Client: The target is a putative two-component system sensor protein from Flavobacterium frigoris, possibly just one domain of it. Its sequence: MRYILYETDNKTVFLGKEINYIKNYIELQKLRLNNIENIFINIHGETRNKYMEPLLLISFIENAFKYGTDYKGVAYVKIKITITDAILDF
The starting binder is an antibody Fv, heavy and light variable domains: VH: QVQLVQSGAEVRKPGASVTVSCKTSGYDFTDGLMVWVRQAPGQGLEWMGVINLDVGDTYFAQKFKGRVTLTRDTSTSTVFMELSSLRSDDTAIYYCARLSFYYDSDIGPTSNAFWGQGTLVTVSS VL: DIVMTQSPLSLPVTPGEAASISCRSSQSLLDSDGNNILDWYLQKPGQSPQLLIYLASNRYTGVPHRFSGSGSGTEFTLKISRVEAEDVGVYYCMQLRSGITFGQGTKVEIK

This is the structural model for those sequences.
């Protein structure tokens, strides 16, 4: 999925805060899980002066863990986030 | 400039509760995870739990589950650790620390360098 | 749970000599990008732990170059090329690959 990044914060949130929120969410999920061998997280790029619409990115991450985790607490989750000057790929 | 300043030493009797505070400055309070670690006299470091300072979610090491509570007050940039049903073997120095968890290549330097000064809690009859 | 095992647990040294501390994990600490999620801390007497080495081999800001970290997977080493009096204390390895666990600590002291 691609998202056009803004350089203003009108109706948007700072991308760096969204990325940090996602990192913290992922680490807490990993602490709760029985097996993390199949969790792959890859986050690339600079967040400086970039903005996005709130709640969009985190909802995809939450769904990845919700639907990628079985009843035994084994997760099969792959997340790749690429940040370029004008585009966020995830 | 990041500082974690903990409350002063406490003495309690077995069965009581204790609360240790950790006030942060020089950093966005809601940006990160804060962990609590303790060290009994002459012993190593032992992880107790973690709090997400943005949303307040917590997770605890199994040994402390049910006895430890972590809360935060964003208006004062302060985290509180409460340990209940104290026993003599809970005598320890308690530390708050900010930890960064590492990810792929463009994740910057860790904040793992920021620890509180420690709070001695003594549990004795 | 990843168990971290340090050796030796006590390491008396003469100033100017090299020191070597070993840390072994029960599971690989490599992540998908080949990083070893392993940090080294020094706790000087009466002080909070301080970060020395992150991701197995990177010196934290301000840490003297006599400290170096190496290793991969399940076996890691912290070396001090020439021990100074200010280096006394307890050294801990800590893994962050899966949860948080510490080694037992290695007490370095001047003999």
């Amino acid at each position: 999925m691609r998202y056009i990044l803004y350089e203003t914060d009108n109706k948007t949130v700072f991308l760096g805060k969204e990325i940090n929120y996602i990192k913290n969410y992922i680490e807490l999920q990993k602490l709760r899980l029985n097996n993390i061998e199949n969790i792959f997280i890859n986050i690339h790029g600079e967040t400086r002066n970039k903005y996005m619409e709130p709640l969009l990115l985190i909802s995809f991450i939450e769904n990845a863990f919700k639907y990628g985790t079985d009843y035994k607490g084994v997760a099969y989750v792959k997340i790749k986030i690429t940040i370029t000057d004008a585009i966020l790929d995830f | 400039q990041v500082q974690l300043v903990q409350s002063g030493a406490e003495v309690r009797k077995p069965g009581a509760s204790v609360t240790v505070s950790c006030k942060t400055s020089g950093y966005d309070f809601t940006d990160g995870l804060m962990v609590w670690v303790r060290q009994a006299p002459g012993q190593g470091l032992e992880w107790m739990g973690v709090i997400n300072l943005d949303v307040g979610d917590t997770y605890f090491a199994q040994k402390f589950k049910g006895r430890v509570t972590l809360t935060r007050d964003t208006s004062t940039s302060t985290v509180f650790m409460e340990l209940s049903s104290l026993r003599s073997d809970d005598t320890a120095i308690y530390y708050c620390a900010r930890l960064s968890f590492y990810y792929d290549s463009d994740i910057g330097p860790t904040s793992n360098a920021f620890w509180g000064q420690g709070t001695l809690v003594t549990v004795s009859s | 749970d990843i168990v971290m095992t340090q050796s030796p647990l006590s390491l008396p040294v003469t100033p100017g000599e090299a020191a070597s501390i070993s840390c072994r994990s029960s599971q690989s600490l490599l992540d998908s990008d080949g990083n070893n999620i392993l940090d080294w801390y020094l706790q000087k007497p009466g002080q909070s732990p301080q970060l020395l080495i992150y991701l197995a081999s990177n010196r934290y800001t301000g840490v003297p170059h006599r400290f170096s970290g190496s290793g991969s997977g399940t076996e890691f080493t912290l070396k001090i090329s020439r021990v100074e009096a200010e280096d006394v204390g307890v050294y801990y390895c800590m893994q962050l690959r899966s949860g948080i666990t510490f080694g037992q600590g290695t007490k370095v002291e001047i003999k």
Where does it sit on the target?

Consultant: On a helix running from K17 to R32, the loop after it (L33 to N38) and the strand from I39 to H44. The heavy chain mostly covers the helix; the light chain lies nearer the loop and strand. Binder residues carry the prefix H: or L:, numbered straight along each chain; target residues carry none. Every pose and every verdict on binding here is computed by structure prediction, and none is measured.

Client: The first trial is H:L33M, in CDR-H1. How does it fare?

Consultant: It is predicted to be damaging, so L33 stays. H:L33 rests against N24 and L28 on the helix. The model finds no settled position for the methionine. Both side chains are nonpolar, so polarity doesn't explain the drop; the longer, more flexible chain may fit this spot less well.

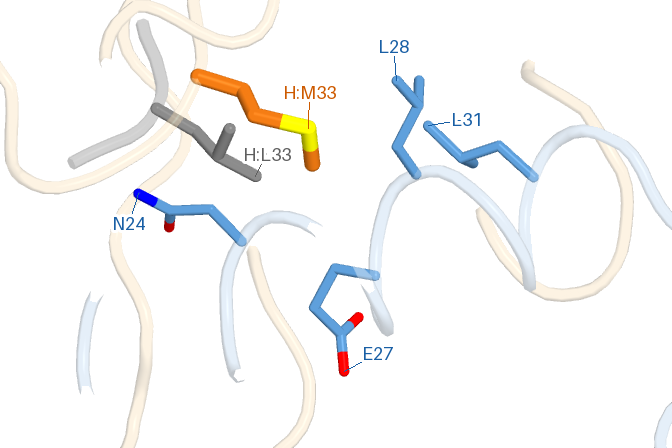
Close-up of H:L33M, old side chain gray, new one orange and target residues N24, E27, L28 and L31 blue. Each close-up shows one of several predicted models, with close polar atoms joined by dashes; only those that persist from model to model count as bonds in the text.

Client: Next, H:I107P, in CDR-H3?

Consultant: It is predicted to be tolerated, ranking level with the running best, and is not carried forward. H:I107 only grazes K23, and the proline has no lasting contact with the target. With so little at stake in either version, a flat result is unsurprising.

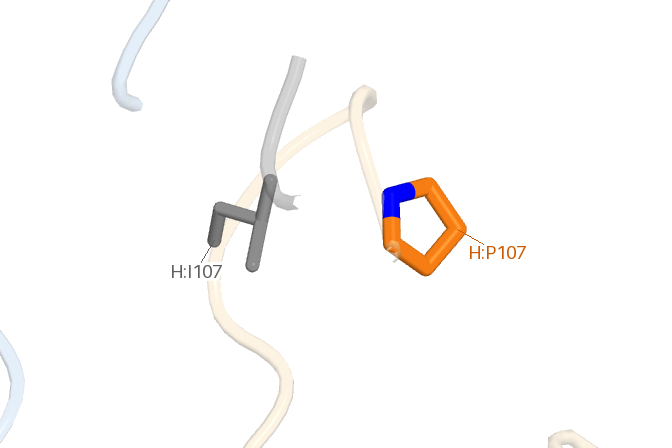
Close-up of H:I107P, with the old binder laid onto the new pose.

Client: And H:F101Y, also in CDR-H3?

Consultant: This one ranks lower than the running best, and F101 is kept. The phenylalanine leans on E27; the tyrosine has no reliable placement. The change adds a single hydroxyl to the ring, so that extra polarity may be unwelcome here, but the contacts don't show why.

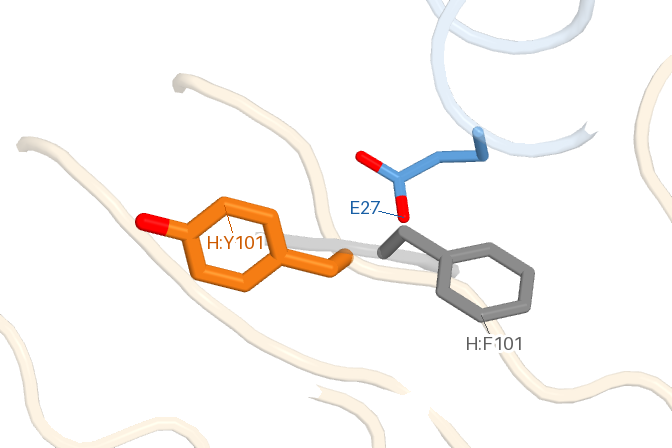
Close-up of H:F101Y beside target residue E27.

Client: On the light chain, what about L:S98N, in CDR-L3?

Consultant: It is neither superior nor inferior by the score, so S98 stays. The serine just brushes I36, while the asparagine side chain is modelled hydrogen-bonding to the backbone of N34. An added hydrogen bond, then, doesn't guarantee a better rank.

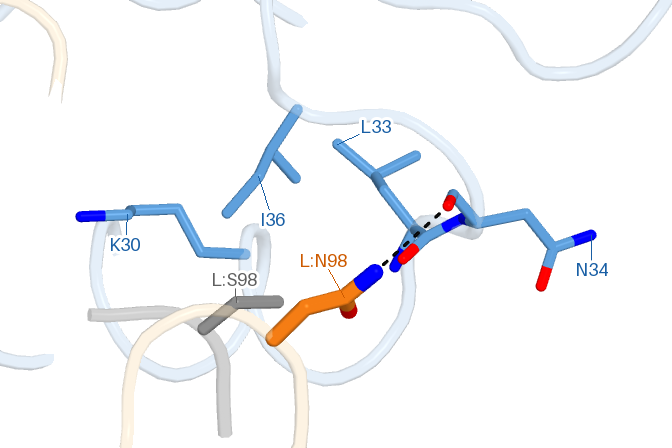
Close-up of L:S98N with target residues K30, L33, N34 and I36.

Client: L:S32I, in CDR-L1?

Consultant: Predicted to be damaging; the serine remains. L:S32 lies against F40 on the strand. Isoleucine might look like a natural partner for that aromatic ring, yet the model can't place it with confidence. Its bulk is a possible reason.

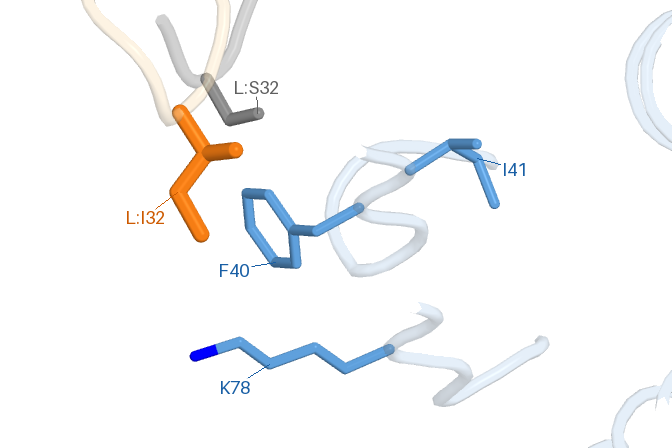
Close-up of L:S32I with target residues F40, I41 and K78.

Client: Now three replacements together: H:N52I and H:Y59L in CDR-H2, with L:R97I in CDR-L3.

Consultant: The combination is inferior by the score, and none of the three is kept. Before the change, H:N52 skims N24, Y25 and L28. H:Y59 packs against L31 and R32, and its side chain hydrogen-bonds to the backbone of L31. L:R97 sits near K30, a like charge. None of the new side chains has a dependable position. Losing the tyrosine's polar group could matter, but the trial can't divide the blame.

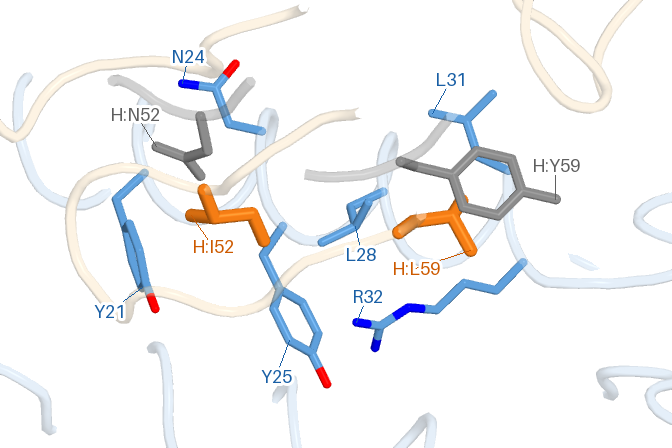
Close-up of H:N52I and H:Y59L with target residues Y21, N24, Y25, L28, L31 and R32.

Client: Back to CDR-L1, with L:S32G?

Consultant: It is predicted to be advantageous, and L:G32 joins the running best. Contact between the serine and F40 gives way to backbone-to-backbone hydrogen bonds with I36 and I39. Glycine has no side chain, which probably lets the two backbones come together. CDR-H1 shifts as well: the backbone of H:T30 now bonds to N20 and N24, and that of H:G32 to N24, while H:D31 loses its hydrogen bond to N20.

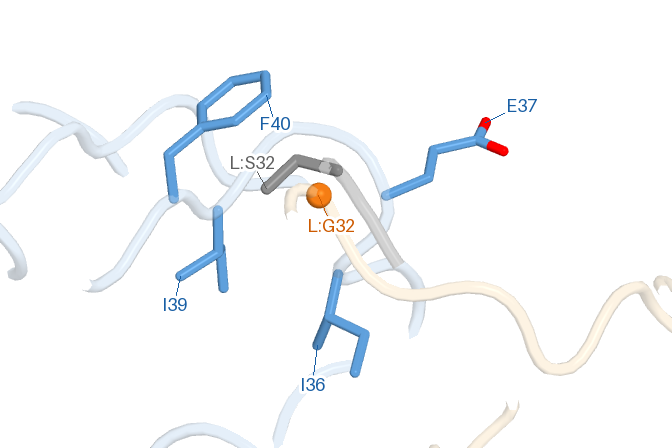
Close-up of L:S32G, the old binder laid onto the new pose, with target residues I36, E37, I39 and F40.

Client: On that design, L:R97L?

Consultant: It ranks lower, so the arginine stays. Both side chains pack against I36, so the leucine adds nothing new there. Elsewhere, L:G32 loses its backbone bond with I36, L:D31 loses its contact with I36, and H:T30 its bond to N20, although H:D31 regains one to N20. Removing the positive charge near K30 is evidently not enough by itself.

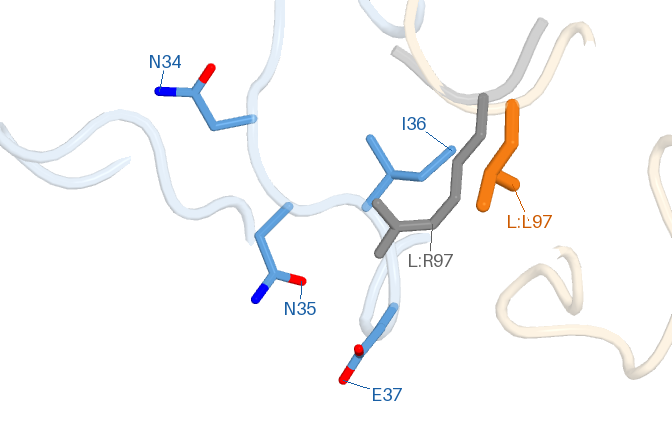
Close-up of L:R97L with target residues N34, N35, I36 and E37.

Client: H:Y59W, in CDR-H2?

Consultant: Predicted to be damaging; Y59 is retained. The tyrosine touches both L31 and R32, the tryptophan only R32. The bonds from H:T30 to N20 and from L:G32 to I36 also disappear, as does the contact between L:D31 and I36. A larger aromatic ring seems to suit this spot less well.

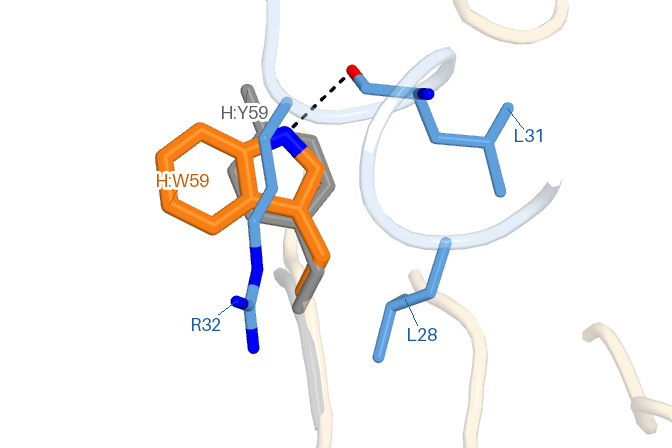
Close-up of H:Y59W with target residues L28, L31 and R32.

Client: Three light-chain replacements at once: L:G32L and L:D33G in CDR-L1, and L:G99L in CDR-L3?

Consultant: Together they rank far lower, and all three are dropped. L:G32 and L:G99 each make backbone-to-backbone hydrogen bonds, the first with I36 and I39, the second with L31. L:D33 touches F40, and its side chain bonds to the backbone of I41. No replacement is placed with confidence. Bulk at the glycines and the loss of the aspartate's polar group are both plausible causes, but the trial doesn't separate them.

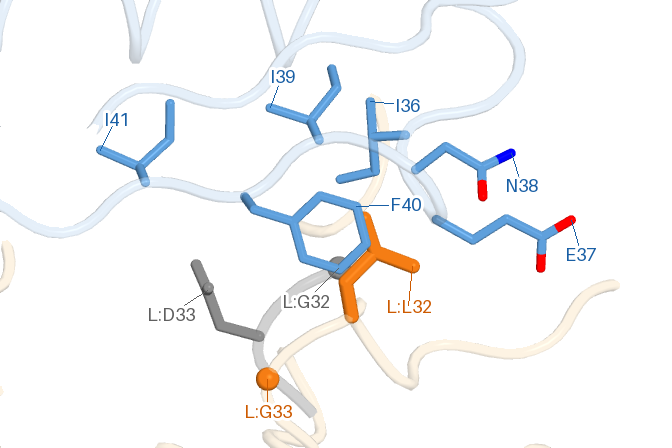
Close-up of L:G32L and L:D33G, laid onto the earlier design's pose, with target residues I36, E37, N38, I39, F40 and I41.

Client: L:R97Y, at the CDR-L3 position already tried with leucine?

Consultant: This is superior by the score, and L:Y97 is carried forward. Arginine merely packs against I36. Tyrosine covers N35 and I36, and its side chain hydrogen-bonds to N35 and to the backbone of I36 and E37. Nearby, the L:Q27 side chain gains a bond to the backbone of N34, and L:S98 now touches N34. Tyrosine likely succeeds by pairing an aromatic face with a polar group, which leucine lacks.

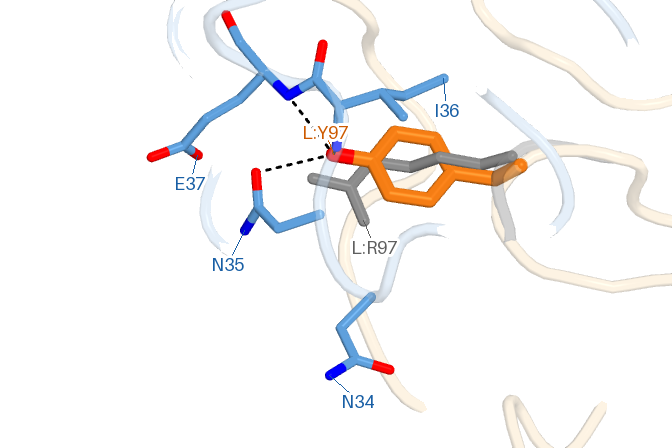
Close-up of L:R97Y with target residues N34, N35, I36 and E37.

Client: H:P109L, in CDR-H3?

Consultant: Tolerated, by the prediction: it ranks about level, and the proline stays. Neither residue holds any steady contact with the target, which fits the lack of change.

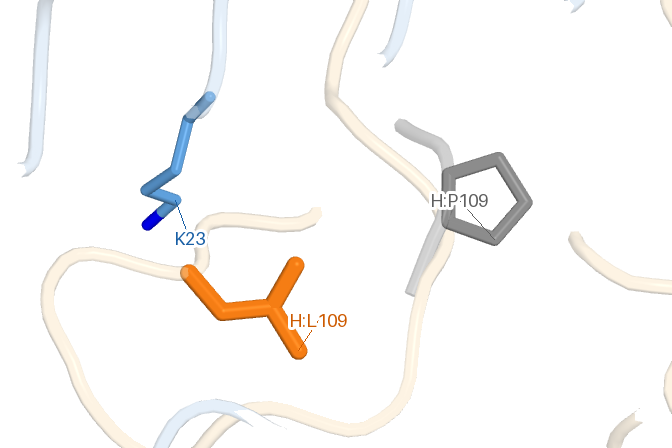
Close-up of H:P109L, the old binder laid onto the new pose, with target residue K23.

Client: Another set of three: H:D57E in CDR-H2, with H:I107D and H:T110F in CDR-H3?

Consultant: As a set they are predicted to be advantageous, and all three enter the running best. H:D57 scarcely meets L28 and R32; the longer glutamate packs against L28, hydrogen-bonds to Q29 and forms a salt bridge with R32. H:I107 only skirts I43, whereas the aspartate side chain bonds to the backbone of I43. H:T110 has no steady contact, but the phenylalanine covers K23, N24 and E27, with a backbone bond to E27. Each gain is plausible, though the credit is shared.

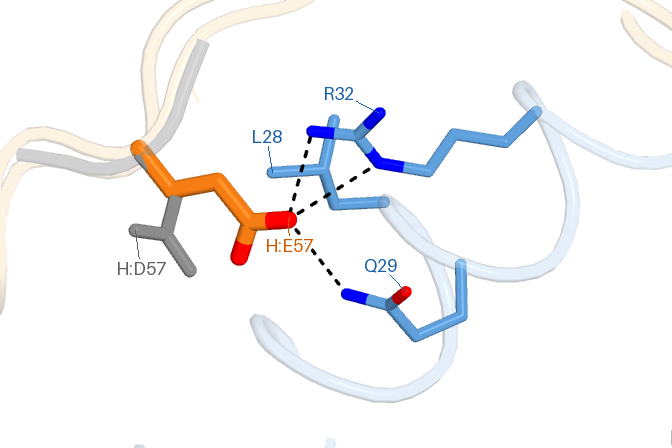
Close-up of H:D57E with target residues L28, Q29 and R32.

Client: Then H:L33W, H:E57D and L:G99S together?

Consultant: That combination ranks far lower, and none of it is kept. H:L33 rests against N24, E27 and L28; H:E57 has the contacts just described; L:G99 bonds backbone to backbone with L31. All three new residues lack a trustworthy position. Tryptophan may be too large for the leucine's place, but the fall can't be pinned on any one replacement.

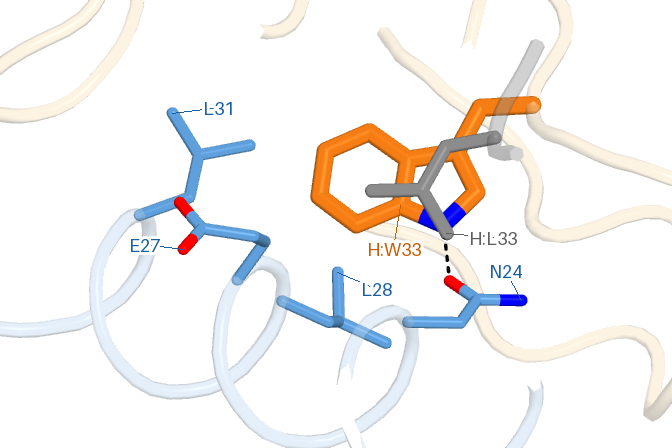
Close-up of H:L33W with target residues N24, E27, L28 and L31.

Client: H:N52W, in CDR-H2?

Consultant: Inferior by the score, so N52 stays. The asparagine only skims N24, Y25 and L28, while the tryptophan packs against all three and Y21, and H:E57 now touches R32. Against that, H:T30 loses its backbone bond to N20, H:G32 its bond to N24, and H:L33 its contact with N24. The large ring probably disturbs CDR-H1, costing more than it brings.

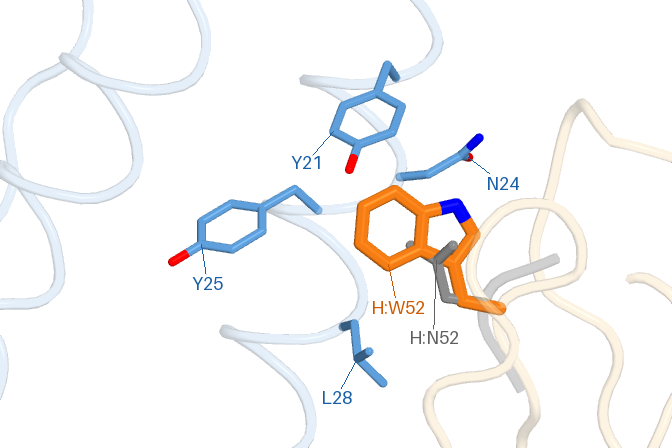
Close-up of H:N52W with target residues Y21, N24, Y25 and L28.

Client: Which design stands at the end, and how does it compare with the start?

Consultant: The overall best carries L:S32G, L:R97Y, H:D57E, H:I107D and H:T110F. It ranks far higher than the start, with moderate confidence in its modelled interface. Its sequence: VH: QVQLVQSGAEVRKPGASVTVSCKTSGYDFTDGLMVWVRQAPGQGLEWMGVINLDVGETYFAQKFKGRVTLTRDTSTSTVFMELSSLRSDDTAIYYCARLSFYYDSDDGPFSNAFWGQGTLVTVSS VL: DIVMTQSPLSLPVTPGEAASISCRSSQSLLDGDGNNILDWYLQKPGQSPQLLIYLASNRYTGVPHRFSGSGSGTEFTLKISRVEAEDVGVYYCMQLYSGITFGQGTKVEIK

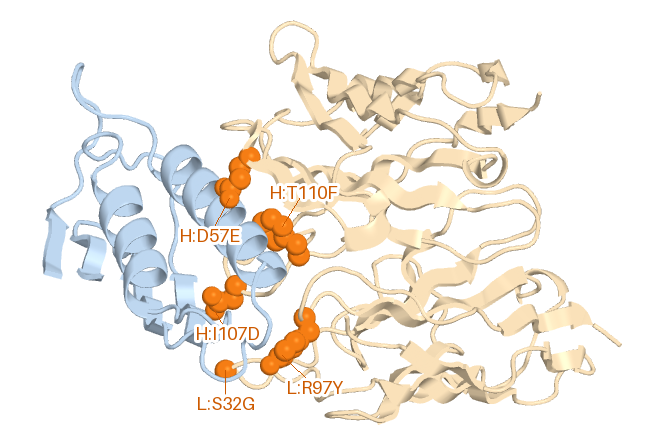
The whole final complex, target pale blue and binder pale orange, with the side chains that differ from the start as orange spheres.

Client: So what does this target want from a binder?

Consultant: Along the helix, the predictions favor leucine at H:33, where methionine fails alone and tryptophan fails in company, and tyrosine at H:59, where tryptophan fails alone. Glutamate at H:57 reaches Q29 and R32, and phenylalanine at H:110 covers K23, N24 and E27; both look useful, but they were only tested alongside other replacements. The same doubt applies to aspartate at H:107, facing the I43 backbone. H:D28, untested, keeps a salt bridge with K17.

At the loop and strand, they favor glycine at L:32 and tyrosine at L:97. Glycine at L:99 and aspartate at L:33 also seem worth keeping, though they were replaced only in combinations.

What to avoid is bulk at L:32, a purely greasy side chain at L:97, and a large ring at H:52, where extra contact comes at the expense of CDR-H1.